# Reading a nanobody's interface with a DUF3368 protein

The target is a DUF3368 domain-containing protein, possibly just one domain of it. Its site spans helices and loops that mix charged side chains with hydrophobic ones.

Target sequence: MSYVFDSSSLIYLGKLRILDKVAKLEGRKFIPDSVYKEVVVKGFERKEPEAKYIDELIKKKLFAVRKPKTAARDIPFLSKADREVLALSKETESTAIIDELHASSIAEAQGIESHGSIYMLLRLLEKKIISKKETVNYLDRMVGFGFYLSADMYREVLNAIEKMK

Starting nanobody: QVQLVETGGGLVQPGGSLRLSCTASGFTLSDEDVTWYRQAPGKQRELVAVINDEGDRINYTDSVRGRFTISRDNTKNMVYLQMNSLKPEDTAVYYCNVKALLSWGQGTQVTVSS

This is the structural model for those sequences.
């Protein structure tokens, strides 16, 4: 299974400094060209520390920057970056990693498998790349960076972590 | 530090109008798509309107189409939401956002009540 990352998911996972662990999962890790510009190019301009980290992983070929061959048609409420995530996910038969609910709903309506940043944490735990304790710590740090998670959803994620074999 | 700040909310009667403003500090809005969201008590945030960086692609959720107008003034580094024919159902905290920013501002409260 390969993955295509949106800007928000790439930034959160970059701030956590776990993208090198994500790179250990099977499959290709794709970054659309417009997402690269939003996260790395603008991140350098804004002095975001994760921009350099992400760019180094790209230079090491652990994540691949791609421009989709077909531009998605204008879709209400989707940015150019969102449209590239969907187009590239479809072209590469990849799971789209999207944190924004509207974009993820459109992905699912188009038959594109879609998950958020928390799913990546749970995949790392499932593959035993991180421990349950580490997973809870990463989740809490994401919330500390501003990732919105309702109390009910936080509890559900904790239950999923605890039940993981 | 980069931040978006929402202003212009208030208490109005049904049928009234308000103009919300979205300003950026620490960065320039002119190369960003800007989205207005709203959140009523006990509900999830919902999309209201979006304007692209050039101002020539605009979308509205159905419940506000024809009543709300999103616009931008890149020379002032501002995005606006003109809200006309306000209804009690428009009562919410309104937020503006840019996708690459991970934090939300405080928002601006709009209350439509007789």

Numbering is sequential along each chain, with no antibody scheme applied. All structures and binding outcomes here are computed predictions, not measurements.

At the start, the binder's CDR1 faces target K42 and R46, its CDR2 lies along the target loop holding D74 and F77, and its CDR3 reaches target Y12 and D82. Substitutions are always in the binder. Each mutant is compared with its parent, the best design so far.

## CDR2 and the target's D74–F77 loop

Is the R57F, N59A mutant worth pursuing for binding?

Result: No, it is predicted to bind worse. In the parent, R57 forms a salt bridge with target D74, while N59 packs against target P76 and F77 and hydrogen-bonds to the F77 backbone. Neither new side chain can make those polar contacts, and no reliable pose emerges.

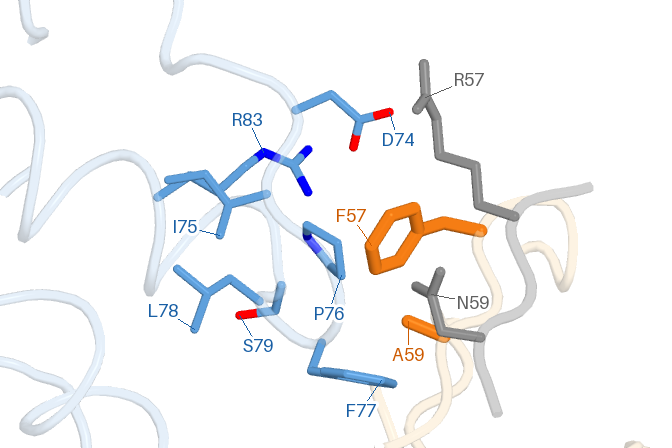
R57F and N59A near target D74, P76 and F77, with old side chains gray, new ones orange and target residues blue. Only one of the repeated predictions is pictured each time, with dashes for its possible hydrogen bonds; some don't hold up in repeat predictions, and the text doesn't count them.

Does N59T alone weaken or strengthen association with the target?

Result: It weakens the predicted association. The pose becomes uncertain. Threonine is polar but shorter and branched, so it may miss the target F77 backbone that asparagine reaches.

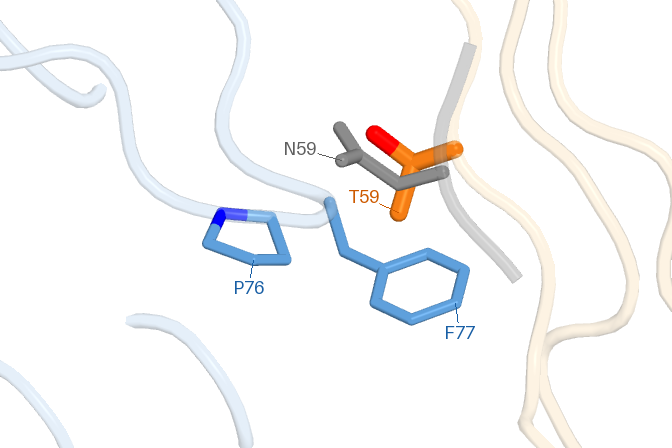
N59T beside target P76 and F77.

Can the G55N, R57K, I58T, L101G mutant out-bind the parent?

Result: No, it falls short in the prediction. Of these positions, only 57 has a steady contact, with target D74, and lysine keeps its charge. With no dependable pose, the contacts do not explain the loss.

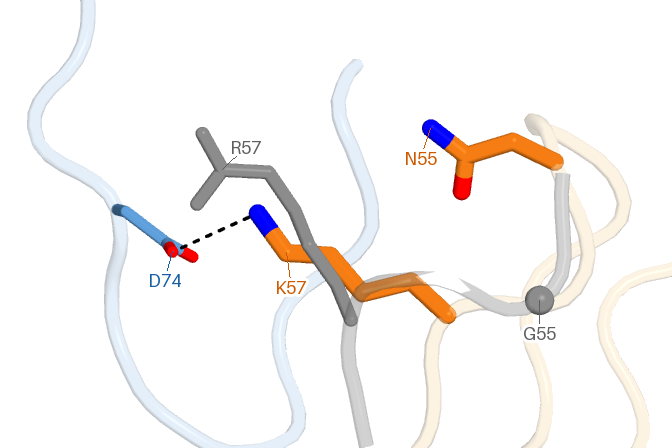
R57K and G55N near target D74.

## CDR1 and the CDR3 tip

Is the D31E, L102S mutant worth pursuing?

Result: No, its modelled binding is worse. The parent's D31 backbone hydrogen-bonds to target K42, and L102 rests on target S8, I11 and Y12. Serine offers little to that largely hydrophobic patch, but the mutant cannot be placed confidently and either substitution could be responsible.

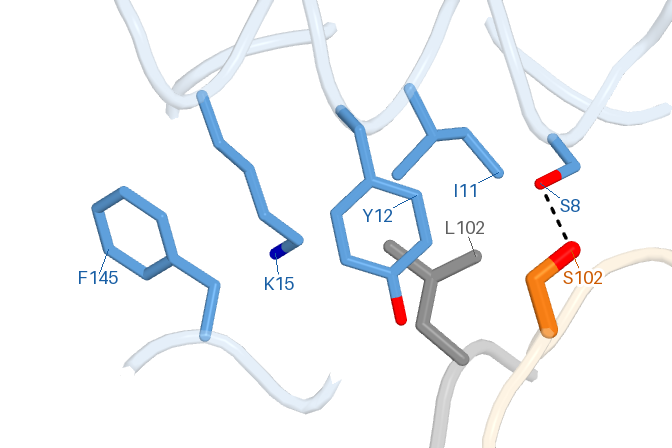
L102S near target S8, I11 and Y12.

Do D31T, E32D, R57T and L102D together weaken or strengthen association?

Result: They are predicted to weaken it. No convincing pose remains. The mutant shortens the acid that bridges to target K42 and R46, removes the charge facing target D74, and puts an acid where leucine met target I11 and Y12. Any of these could hurt.

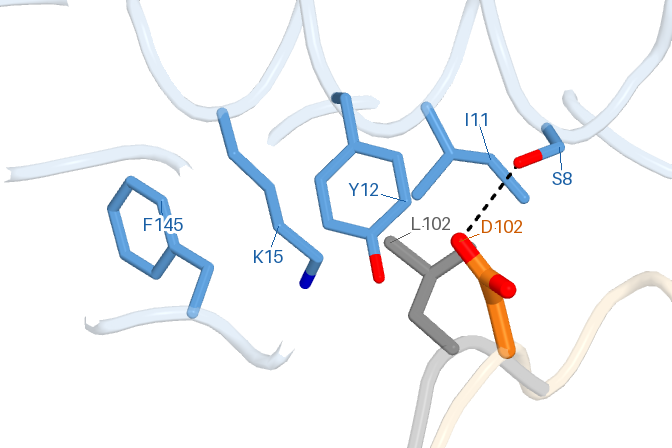
L102D near target I11, Y12 and K15.

Can the E32M, D33H, R57L, L102G mutant out-bind the parent?

Result: No, it is expected to fall short. Methionine and leucine cannot replace the salt bridges of E32 and R57, and glycine removes L102's side chain. D33 only grazes target S79 and K80. The uncertain pose leaves these effects unresolved.

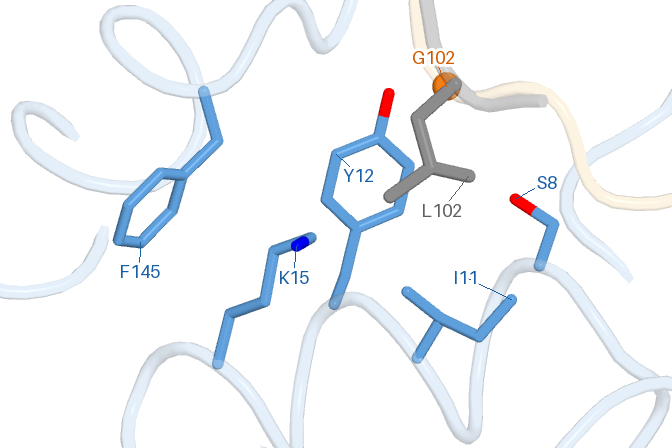
L102G, overlaid on the parent's pose, near target S8, I11 and Y12.

Is D31T worth pursuing on its own?

Result: No, predicted binding is worse, and the pose is unreliable. D31 bonds to target K42 through its backbone, which threonine retains, so the contacts alone do not explain this. Aspartate may help shape CDR1 or complement the nearby positive charge.

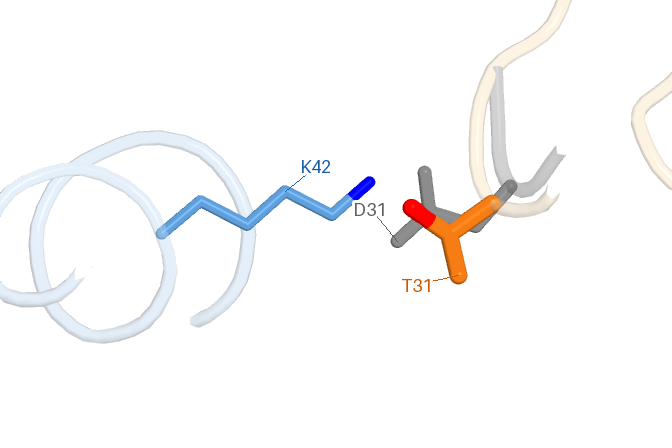
D31T beside target K42.

## Around target D74 and R83

Does N52R weaken or strengthen association?

Result: It strengthens the predicted association, and this mutant becomes the parent. N52 has no steady contact, whereas arginine forms a salt bridge with target D74 and hydrogen-bonds to the target backbone at I75 and L78. Binder E54 also gains a salt bridge with target R83. These gains apparently outweigh placing R52 near that same positive residue.

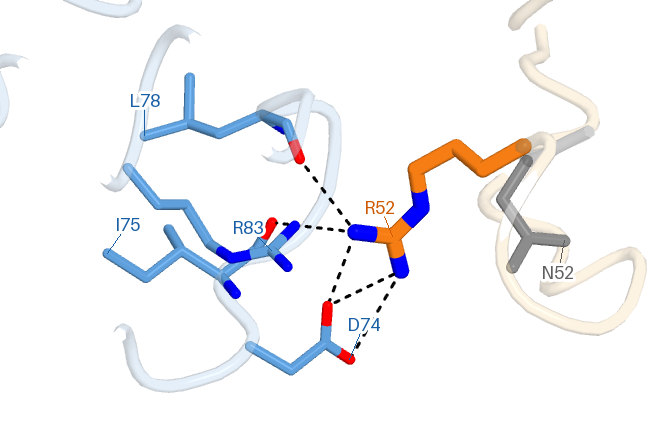
N52R among target D74, I75, L78 and R83.

Can R57K alone out-bind the parent?

Result: No, the prediction is about a tie, so the parent stays. Lysine keeps the salt bridge to target D74, giving up arginine's packing there but also its closeness to target R83. Either positive side chain seems to serve.

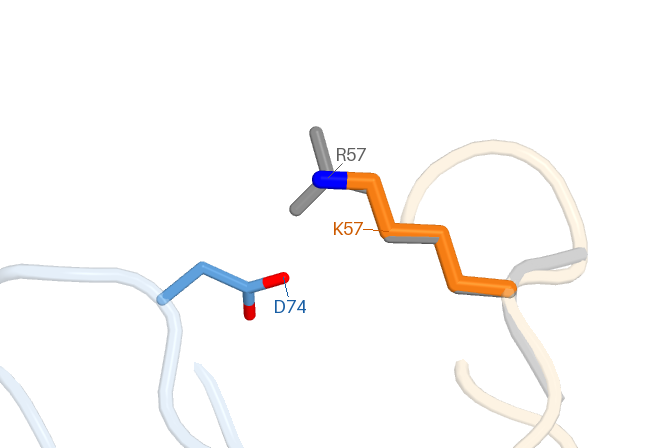
R57K beside target D74.

## CDR3 and CDR2 across the site

Is the A100G, L101K mutant worth pursuing?

Result: No, it is modelled to bind worse. Like alanine, G100 only brushes the target around I11. L101 has no steady contact, while K101 packs against target E38 but sits close to target K42 and R46. Repulsion in this pose may contribute, though the substitutions are not separated.

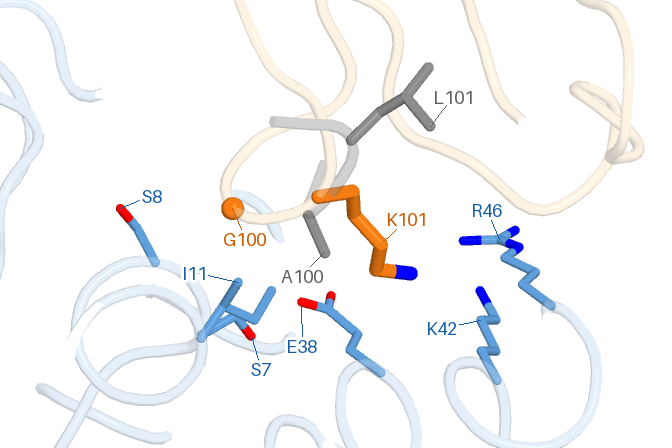
L101K and A100G near target I11, E38, K42 and R46.

Do R57E, K99L, A100M and L102F weaken or strengthen association?

Result: They greatly weaken it in the prediction. No trustworthy pose is found. R57E brings an acid toward target D74, K99L gives up a salt bridge to target D82, and the other two add bulk near target I11. The charge changes are plausible causes, but neither is isolated.

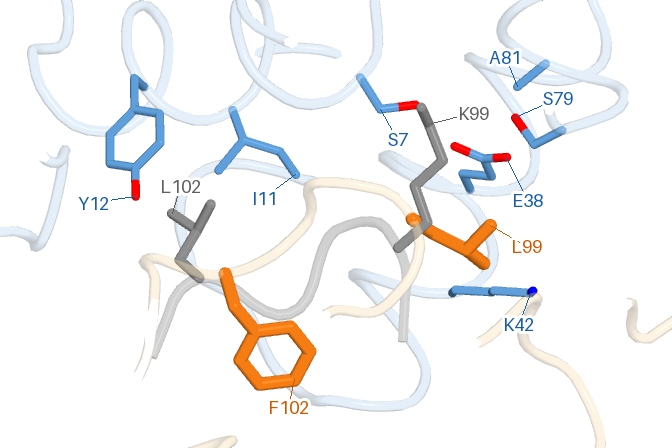
L102F and K99L near target S7, I11, Y12 and S79.

Can the R57Q, A100V mutant out-bind the parent?

Result: No, its computed binding falls short. V100 packs against target I11 more fully than alanine does, but neutral Q57 loses the salt bridge and scarcely reaches target D74. Binder E32 also stops packing against target K42. The added hydrophobic contact may be too little compensation.

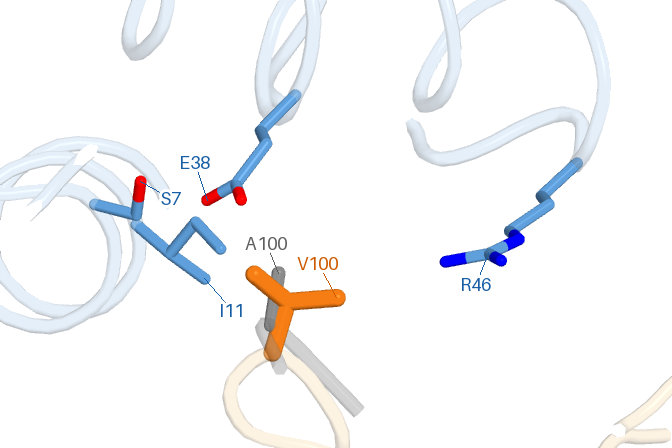
A100V near target S7, I11 and E38.

Is the F27I, V50E, R52F, A100L mutant worth pursuing?

Result: No, it is predicted to bind far worse. F52 cannot make arginine's polar contacts, and E50 puts a charge where valine packs against target F77. Both are suspects, as F27 and A100 touch the target only lightly, but there is no credible pose to check.

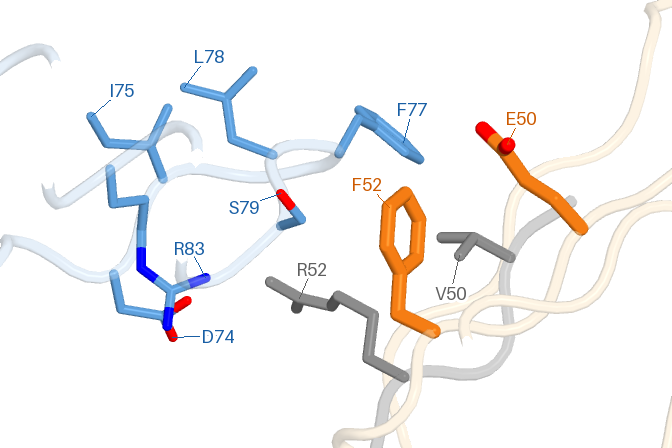
R52F and V50E near target D74, F77 and L78.

Do F27Y, D33E, R52H and R57K weaken or strengthen association?

Result: They sharply weaken the modelled association. The pose is again uncertain. R57K is tolerated alone, and F27 and D33 make only glancing contacts. Suspicion therefore falls on histidine at 52, which is shorter than arginine and mostly uncharged, a poor match for target D74.

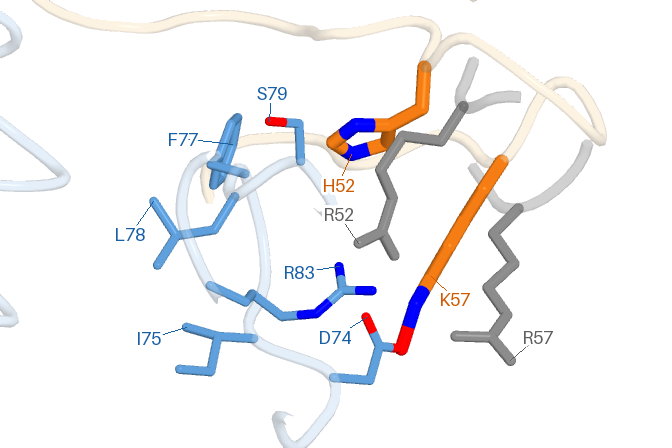
R52H and R57K near target D74, I75 and L78.

Can the N59A, K99W mutant out-bind the parent?

Result: No, it is expected to fall far short. Alanine cannot make N59's hydrogen bond to target F77, and bulky, neutral tryptophan cannot make K99's salt bridge to target D82. Losing both anchors may be why no firm pose appears.

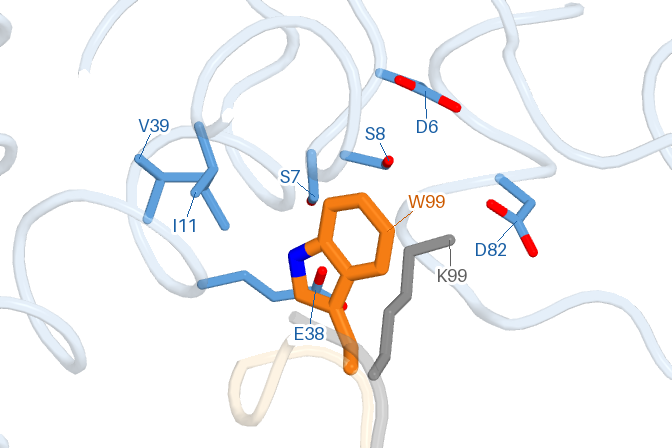
K99W, overlaid on the parent's pose, near target S7, E38 and D82.

Is the D53E, R57K, K99R, L101K mutant worth pursuing?

Result: Yes, it is predicted to bind better and becomes the parent. R99 keeps the salt bridge to target D82 and adds packing against target S79 and D82. K57 still pairs with target D74, K101 just brushes target I11, and position 53 still has no steady contact. Binder Q39 and R45 now engage target Y148, while L102 loses its packing on target I11 and Y12. No single substitution can be credited.

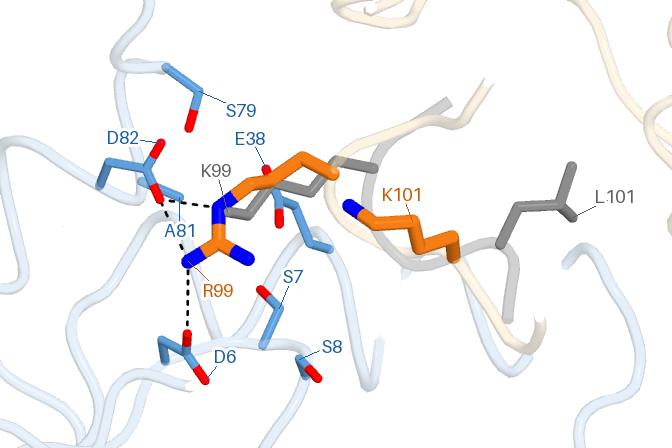
K99R and L101K near target E38, S79 and D82.

Do G55N and A100G weaken or strengthen association?

Result: They strengthen the predicted association, and both are kept. Position 55 still has no steady contact, but G100's backbone hydrogen-bonds to target S8. R99 trades its packing for a hydrogen bond to the target F77 backbone and a salt bridge with target E100, while K101 gains one with target E38. Glycine may let CDR3 settle differently, although N55 could contribute. A100G with L101K fared worse in an earlier parent, so context appears to matter.

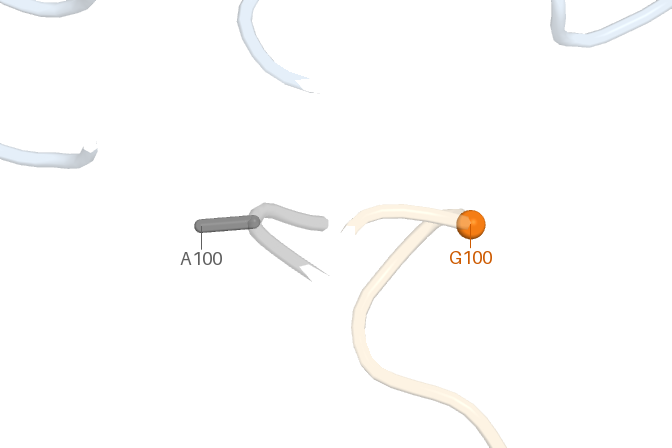
A100G, with the parent overlaid on the new pose and no target residue close enough to be drawn.

## What this target wants from a binder

The best design carries N52R, D53E, G55N, R57K, K99R, A100G and L101K. It is predicted to bind far better than the start, with moderate confidence in its interface.

Final nanobody: QVQLVETGGGLVQPGGSLRLSCTASGFTLSDEDVTWYRQAPGKQRELVAVIREENDKINYTDSVRGRFTISRDNTKNMVYLQMNSLKPEDTAVYYCNVRGKLSWGQGTQVTVSS

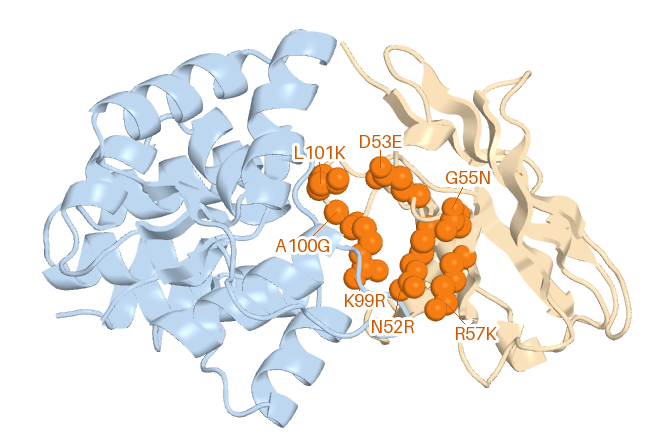
The final complex, with the target pale blue, the binder pale orange and side chains that differ from the start as orange spheres.

The predictions favor positive side chains that reach the target's acids: arginine at binder position 52 and lysine or arginine at 57 for target D74, and arginine at 99 for target D82 and E100. N52R is the only gain isolated to one substitution. Binder K101 suits target E38 in the final CDR3, where G100 bonds to target S8. Conversely, binder E32 complements target K42 and R46, and binder E54 complements target R83.

The models also favor keeping binder D31 and N59, since threonine at either position lowers predicted binding. Hydrophobic binder L47 and V50 cover target F77, and framework Q39, R45 and W104 meet target Y148.

Avoid removing the positive charge at binder positions 52, 57 or 99, or placing an acid at 50. Every mutant replacing binder L102 also fares worse, but these warnings come from combined substitutions and are less certain for any one position.